# Trying substitutions in a nanobody against an LpdD-like protein

The target is an LpdD-like chaperone-like domain-containing protein from Oscillospiraceae.

Target sequence: MEAGSYRVSRSGITLEARAAALDEGLTVTVGGGRSHIGSVAIAQPRPSLRGDGSVSCTCSVWNQPGHKDEAVARPVAERLCRALNTVVVVTAGVHLPGADAAQIEAVERLAEELAEKLLEDQKPAG

Starting nanobody, numbered sequentially along the chain: QVQLVESGGGLVQAEGSLRLSCLVSGDTTGTLIMGWYRQAPGKQREFVARIVLGGNTEYADSVRGRFTISKDNSKKTLYLQMGSLQPEDTAVYYCRLNSSTSYWGQGTQVTVSS

Predicted complex (target, then binder):
């Protein structure tokens, strides 16, 4: 396992990501609590409709029945896909029993922070 | 467990060209963005160019249009093609792979004489 795991914590929730780059593509595993796969997100890059050279993406998601891990998988896949201009596959297994809408929103924000932390660590100032 | 070896530096006249290479060895599975940085005497190390997995590139304003970053995944090599070199480009040039642990090469000296 590579030494580069990325983690963020907020309000008792911890997300941890492990990334594996391929020649063409990226796989990411995101966990929190017991290891499992509750959701898979696949983001494919496309040129932005703004026409300014920026990258957008199209994302497909598979969810295990009864799991809400898309709240983690999708934001990570989309953010990394746009930043890296490559196909990104994210598997997410975060234990969120009985989570309400506010808790799901908090987890989505934390997942966005995780993706940003991963990217910031790839672009040091100097 | 990553090693970076820069090469291709040297002394060149103004308006000349050089191509820097960075040979990467070891486990790079966590590396998503690769880049070149430089440090001139008495200055902080500064960003020069970077390339992401999908091939998109970014350049510092001072080198845009003169330098080209590229990579060859099969040879595990990152390149910096430097053209229209000026004395202000004189610096030690470093390649960098990013991960949660920073990896830097030893650097290669580029000296541009007027």
């Amino acid at each position: 396992m590579e030494a580069g795991s990325y983690r963020v914590s907020r309000s008792g929730i911890t997300l941890e990501a492990r990334a594996a780059a391929l020649d063409e593509g990226l796989t990411v595993t995101v966990g929190g609590g017991r290891s499992h796969i509750g959701s898979v997100a696949i983001a494919q890059p496309r040129p932005s409709l703004r026409g300014d050279g920026s990258v957008s993406c199209t994302c497909s998601v598979w969810n295990q029945p009864g799991h809400k891990d898309e709240a983690v998988a999708r934001p990570v896949a989309e953010r990394l896909c746009r930043a890296l201009n490559t196909v990104v596959v994210v598997t997410a297994g975060v234990h969120l029993p009985g989570a309400d809408a506010a808790q799901i929103e908090a987890v989505e924000r934390l997942a966005e922070e995780l993706a940003e932390k991963l990217l910031e660590d790839q672009k040091p100032a100097g | 467990q990553v090693q970076l070896v820069e090469s291709g530096g040297g002394l060149v006249q103004a308006e000349g060209s050089l191509r820097l290479s960075c040979l990467v060895s070891g486990d790079t599975t966590g590396t998503l963005i690769m880049g070149w940085y430089r440090q001139a005497p008495g200055k902080q190390r500064e960003f020069v160019a970077r390339i992401v997995l999908g091939g998109n590139t970014e350049y510092a304003d001072s080198v845009r249009g003169r330098f080209t970053i590229s990579k060859d995944n099969s040879k595990k090599t990152l390149y910096l093609q430097m053209g229209s070199l000026q004395p202000e480009d004189t610096a030690v040039y470093y390649c960098r792979l990013n991960s949660s642990t920073s990896y830097w090469g030893q650097g290669t000296q580029v000296t541009v004489s007027s």

All structures and binding outcomes here are computed predictions, not measurements.

## Trial 1: T to S at position 29, V to T at position 52, N to G at position 98

Would swapping the starting design, our first template, for this variant improve predicted binding?

Result: Yes, an improvement. In CDR2, T52 keeps valine's contact with target L84 and adds a hydrogen bond to its backbone. In CDR1, S29 gives up touching target A20 but stays backbone-paired with A21. In CDR3, G98 loses asparagine's contact with target D121, while binder R96 gains bonds to the backbone of D121 and Q122. No single substitution can take the credit, and all three enter the template.

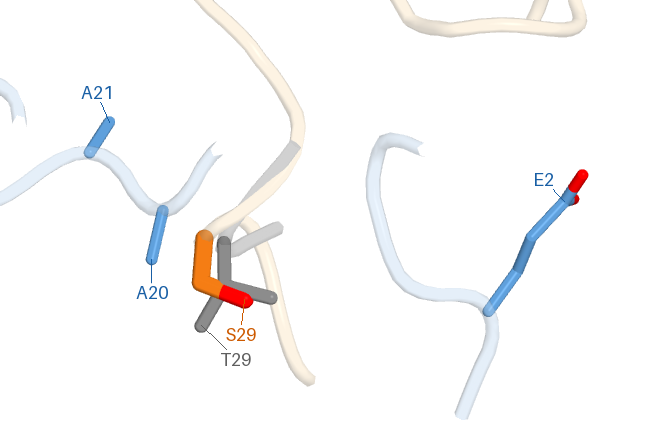
T to S at position 29 near target E2, A20 and A21, with the old side chain gray, the new one orange and target residues blue. The close-ups each come from a single predicted structure, whose polar contacts are dashed; the description keeps to bonds found in a majority of the models.

## Trial 2: I to Y at position 33

Does tyrosine at this CDR1 position compromise recognition of the target?

Result: No, predicted recognition is essentially unaffected. Like isoleucine, Y33 rests against target L84, Q122 and K123, and it also reaches L119. Meanwhile, binder S100 loses its hold on target Y6, so gains and losses may cancel. The template keeps I33.

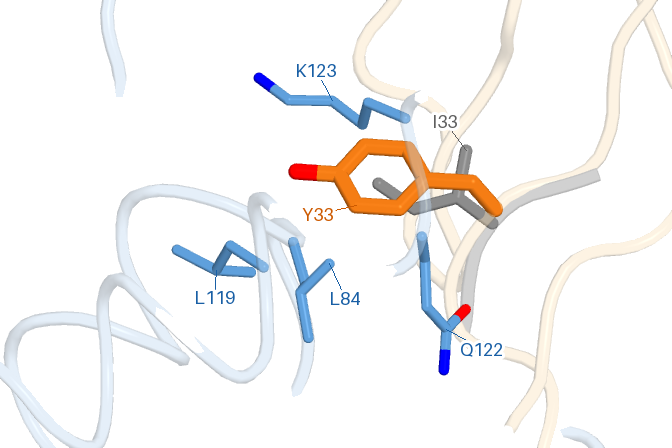
I to Y at position 33, with target L84, L119, Q122 and K123.

## Trial 3: I to E at position 33

How would you characterise the effect of glutamate here?

Result: Strongly unfavourable: predicted binding suffers badly. The variant has no reliable docked structure to inspect. Since isoleucine and tyrosine both sit against greasy target L84, the likely problem is burying a charge where a hydrophobic side chain fits. I33 stays.

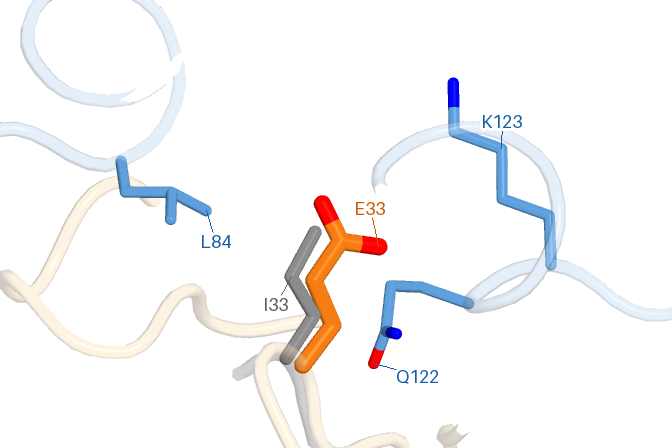
I to E at position 33, with target L84, Q122 and K123.

## Trial 4: G to S at position 30

If you tried serine at this CDR1 position, what would you anticipate?

Result: An improvement in predicted binding. S30 keeps glycine's backbone hydrogen bond to target Q122 and adds contact with A3, while binder L32 now meets target A21. Serine is less flexible than glycine, so it may also steady the loop. S30 joins the template.

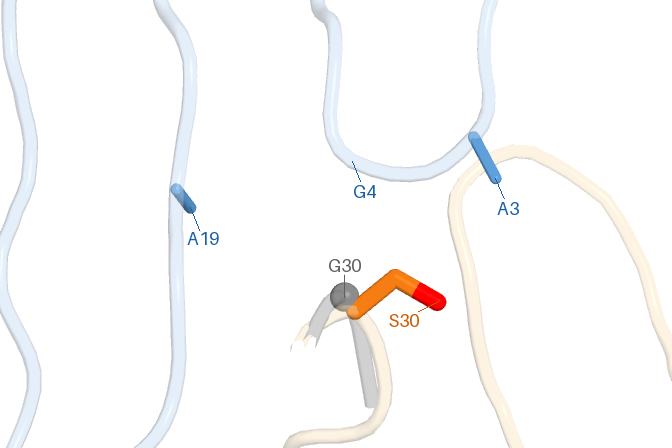
G to S at position 30, with target A3, G4 and A19.

## Trial 5: G to T at position 98

What does threonine in this part of CDR3 do to the interaction?

Result: It loosens the predicted interaction. Glycine only grazes target Q122, whereas T98 leans on it and bonds to its backbone. However, binder R96 loses its own bond to that backbone, and other bonds are traded around the interface. The added side chain may displace a useful arrangement. G98 stays.

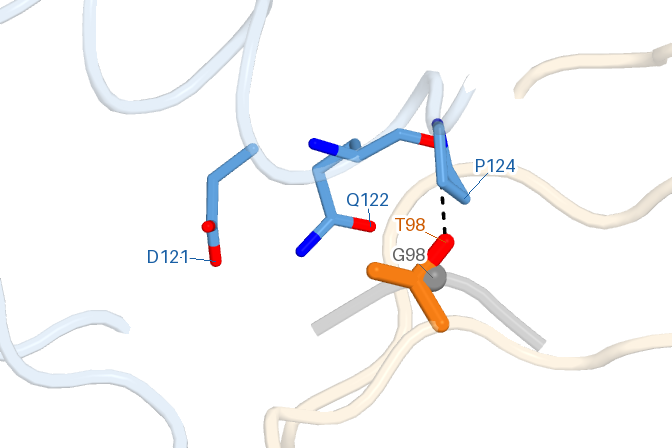
G to T at position 98, with target D121, Q122 and P124.

## Trial 6: G to D at position 55

What is the binding outcome of aspartate at this CDR2 position?

Result: No meaningful shift is predicted. Both glycine and aspartate merely brush target L84, and neighbouring binder N56 swaps a bond to target N85 for one to the A83 backbone. The charge probably remains in solvent. The template is unchanged.

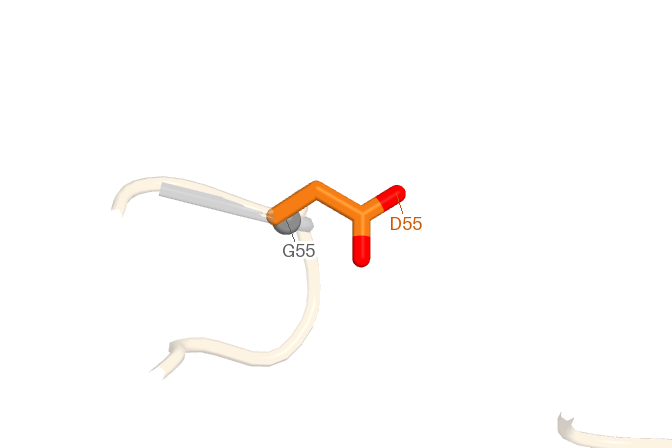
G to D at position 55, with no target residue close enough to draw.

## Trial 7: I to F at position 33, G to S at position 54

Would replacing the template with this variant improve our hit?

Result: No, a large predicted setback. No dependable complex emerges. In the template, the backbone of G54 bonds to target L84 and N85, a close approach that may leave no room for serine. Tyrosine's tolerance at 33 makes phenylalanine the less likely culprit, but neither substitution is isolated. Both are dropped.

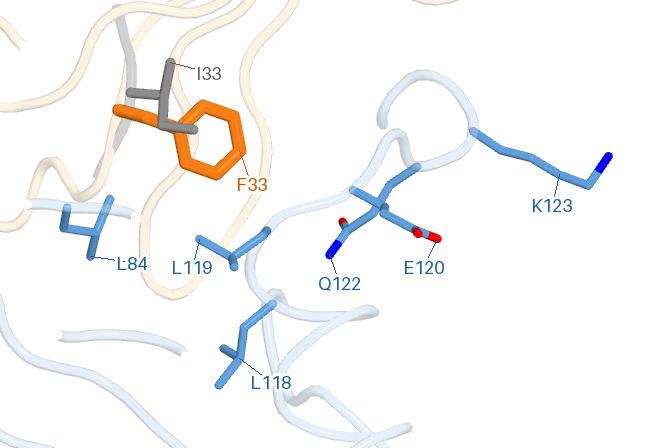
I to F at position 33, with target L84, L118, L119, E120, Q122 and K123.

## Trial 8: S to D at position 100

Does aspartate at this CDR3 position compromise recognition?

Result: No, predicted recognition is about the same. S100 bonds to target E2, G4 and Y6, while D100 makes no lasting contact. Either serine's bonds are worth little, or gains elsewhere compensate, such as binder N56 bonding to the backbone of target R82 and A83. The template keeps S100.

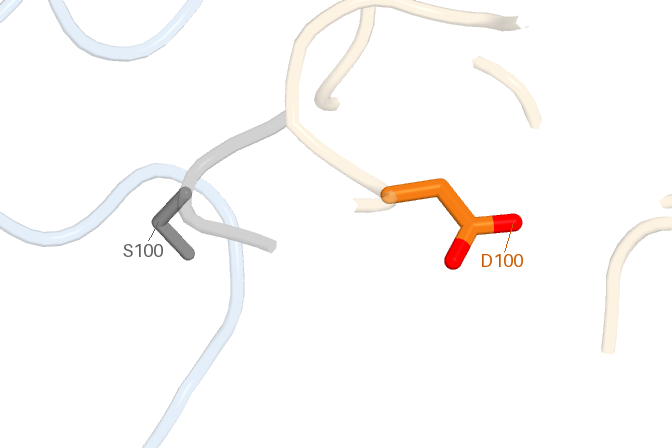
S to D at position 100, with the old binder laid onto the new pose and no target residue close enough to draw.

## Trial 9: L to W at position 32, S to R at position 100

How would you characterise the effect of this pair?

Result: Favourable: predicted binding improves. W32 keeps leucine's contacts with target L26, L84, L118 and Q122, trades A21 for Y6 and A19, and hydrogen-bonds to the L118 backbone. Its broad ring seems to fill this hydrophobic patch more fully. R100 gives up serine's hydrogen bonds but stays against target Y6 and forms a salt bridge with D121, despite the like charge of nearby K117. Their separate contributions are unknown, and both enter the template.

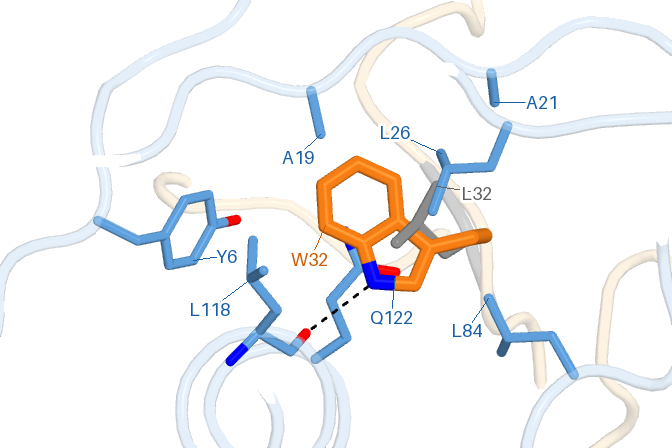
L to W at position 32, with target Y6, A19, A21, L26, L84, L118 and Q122.

## Trial 10: W to L at position 32, I to F at position 33, R to S at position 100

What outcome would you anticipate from these three together?

Result: A predicted decline. L32 retains only target L26 and L84, and S100 cannot make arginine's salt bridge to target D121, although binder R50 picks one up. F33 touches target L84, L119 and D121 but loses Q122 and K123. Undoing the previous trial's pair could explain the drop without blaming phenylalanine. The template stands.

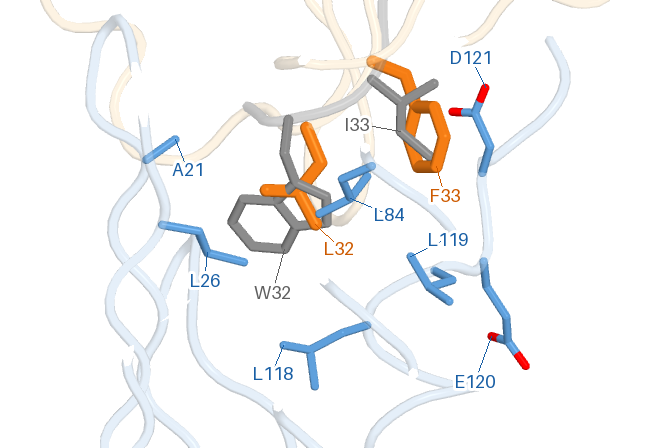
W to L at position 32 and I to F at position 33, with target A21, L26, L84 and L118 to D121.

## Trial 11: S to T at position 29, S to G at position 30, W to L at position 32

What does restoring the original CDR1 do to the interaction?

Result: It greatly loosens the predicted interaction. T29 and G30 preserve the backbone bonds to target A21 and Q122, but L32 loses tryptophan's reach to Y6 and A19 and its bond to L118. Keeping R100 is not enough to offset these substitutions, which suggests that CDR1 matters in its own right. None is kept.

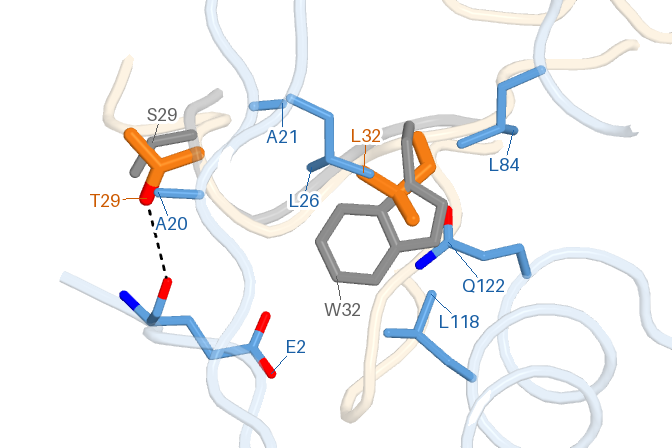
W to L at position 32 and S to T at position 29, with target E2, A20, A21, L26, L84, L118 and Q122.

## Trial 12: T to V at position 52, R to L at position 100

What is the binding outcome of these two hydrophobic replacements?

Result: A large predicted reduction. V52 still touches target L84 but lacks the hydroxyl to bond to its backbone. L100 lies against target Y6 and Q122 with no charge to offer D121. The binder also shifts, and its S30 and W32 lose their bonds to target Q122. The removed polar groups may help fix its orientation. T52 and R100 stay.

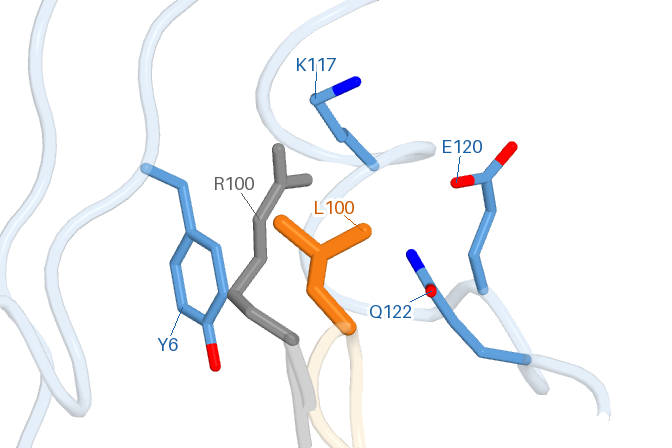
R to L at position 100, with the old binder laid onto the new pose and target Y6, K117, E120 and Q122.

## Trial 13: W to S at position 32, R to W at position 100

Would trading the template for this variant improve our hit?

Result: No, a severe predicted setback. The binder finds no convincing placement. Small, polar serine would probably leave the patch around target L26, L84 and L118 unfilled, and tryptophan at 100 cannot form a salt bridge with target D121. Either could be responsible, and neither is adopted.

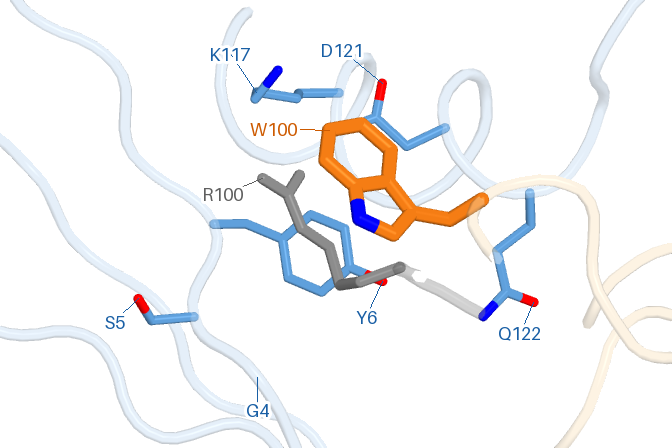
R to W at position 100, with the variant laid onto the earlier design's pose and target G4, S5, Y6, K117, D121 and Q122.

## Trial 14: S to T at position 29, W to L at position 32, G to N at position 98

Does this combination compromise recognition?

Result: Yes, predicted recognition is compromised. T29 stays paired with target A21, but L32 again misses Y6, A19 and the bond to L118. N98 rests against target Q122, whose bonds to binder positions 96 and 98 disappear. The drop is milder than in trial 11, consistent with a benefit from retaining S30, though position 98 differs too. The template holds.

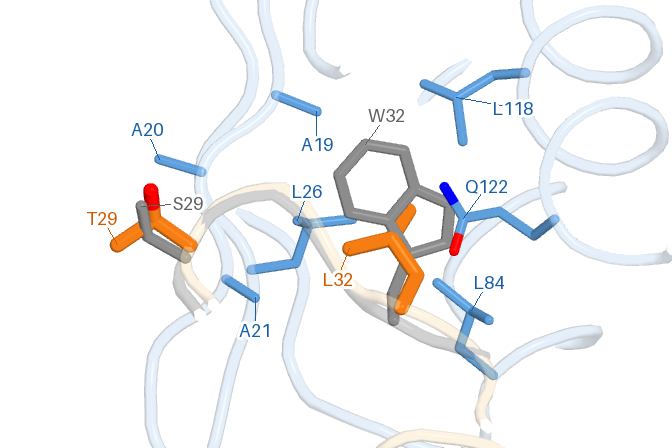
W to L at position 32 and S to T at position 29, with target A19, A20, A21, L26, L84, L118 and Q122.

## Trial 15: S to G at position 29, I to V at position 33, N to R at position 56

How would you characterise the effect of this trio?

Result: Strongly unfavourable: predicted binding falls sharply. With no trustworthy structure, the reasons are guesses. Glycine could loosen the backbone pairing with target A21, valine offers less surface to L84 and L119, and arginine may be too long to reproduce asparagine's bonds to the R82 and A83 backbone. All three are discarded.

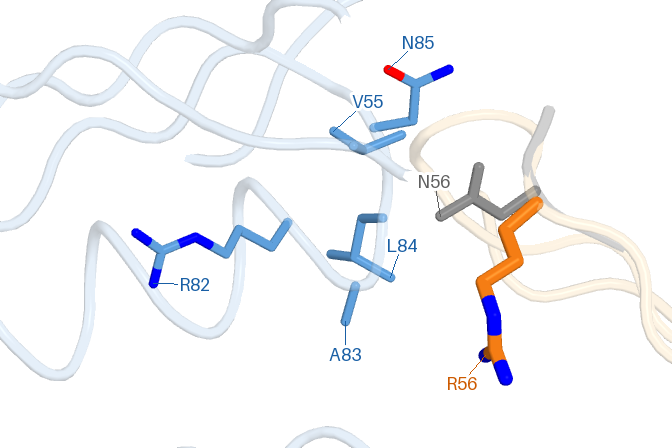
N to R at position 56, with the variant laid onto the earlier design's pose and target V55, R82, A83, L84 and N85.

## Trial 16: S to V at position 29, T to L at position 31, R to Y at position 50

If you tried these three, what would you anticipate?

Result: A steep predicted decline. V29 loses the backbone pairing with target A21, and L31 loses threonine's faint contacts with A21 and Q122. In CDR2, Y50 keeps target K123 and adds P124. Though unchanged, binder W32 loses target Y6 and its bond to L118, hinting that CDR1 sits less well. The template is retained.

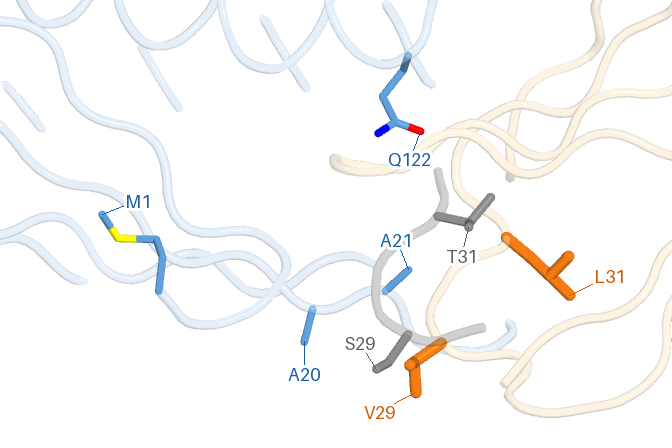
S to V at position 29 and T to L at position 31, with target M1, A20, A21 and Q122.

## Trial 17: G to R at position 55

What does arginine here do to the interaction?

Result: Nothing notable; the predicted interaction holds. Where glycine skims target L84, R55 reaches E24 and forms a salt bridge, while binder G98 loses its bond to target Q122. Since aspartate is also neutral here, the position is probably exposed, and salt bridges in solvent often add little. G55 stays.

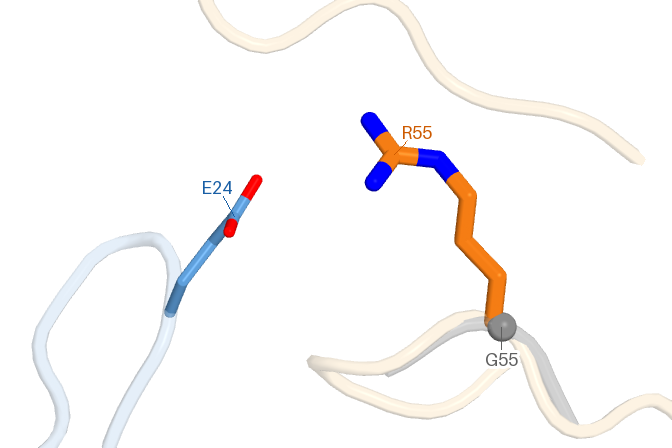
G to R at position 55, with target E24.

## The best design overall

The template from trial 9 comes out on top, with far better predicted binding than the start and a confidently modelled interface. It carries S29, S30, W32, T52, G98 and R100.

Final sequence: QVQLVESGGGLVQAEGSLRLSCLVSGDTSSTWIMGWYRQAPGKQREFVARITLGGNTEYADSVRGRFTISKDNSKKTLYLQMGSLQPEDTAVYYCRLGSRTSYWGQGTQVTVSS

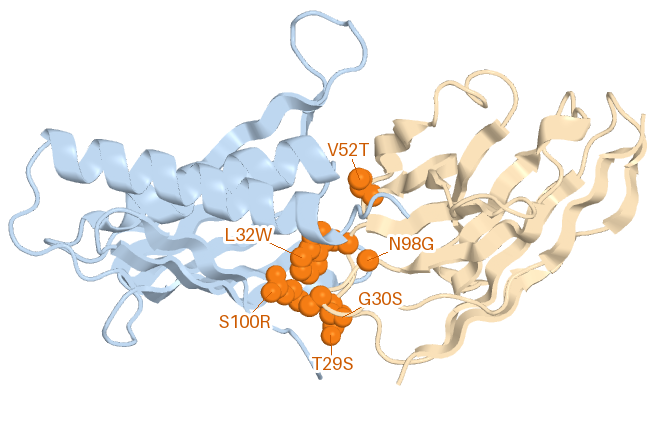
The final complex, with the target pale blue, the binder pale orange and side chains that differ from the start as orange spheres.

## What this target wants from a binder

The predictions favour a hydrophobic centre: tryptophan at binder position 32, against target Y6, A19, L26, L84 and L118, and isoleucine beside it at 33, where tyrosine is tolerated.

Around that centre, they favour small or polar residues that hydrogen-bond with the target's backbone. Binder S29 pairs with target A21, and binder T52, G54 and N56 hold the stretch from target R82 to N85. Binder S30, R96 and G98 converge on target Q122. Arginine at 100 supplies a salt bridge to target D121, while framework Y37 and W104 meet the target's tail. Of the adopted substitutions, only S30 shows its predicted benefit alone.

The clearest things to avoid are glutamate at binder position 33 and threonine in place of G98. Shrinking W32, replacing G54, or removing the polar groups at 52 and 100 also looks risky, though that evidence comes from combined substitutions. Position 55 accepts either charge with no predicted gain.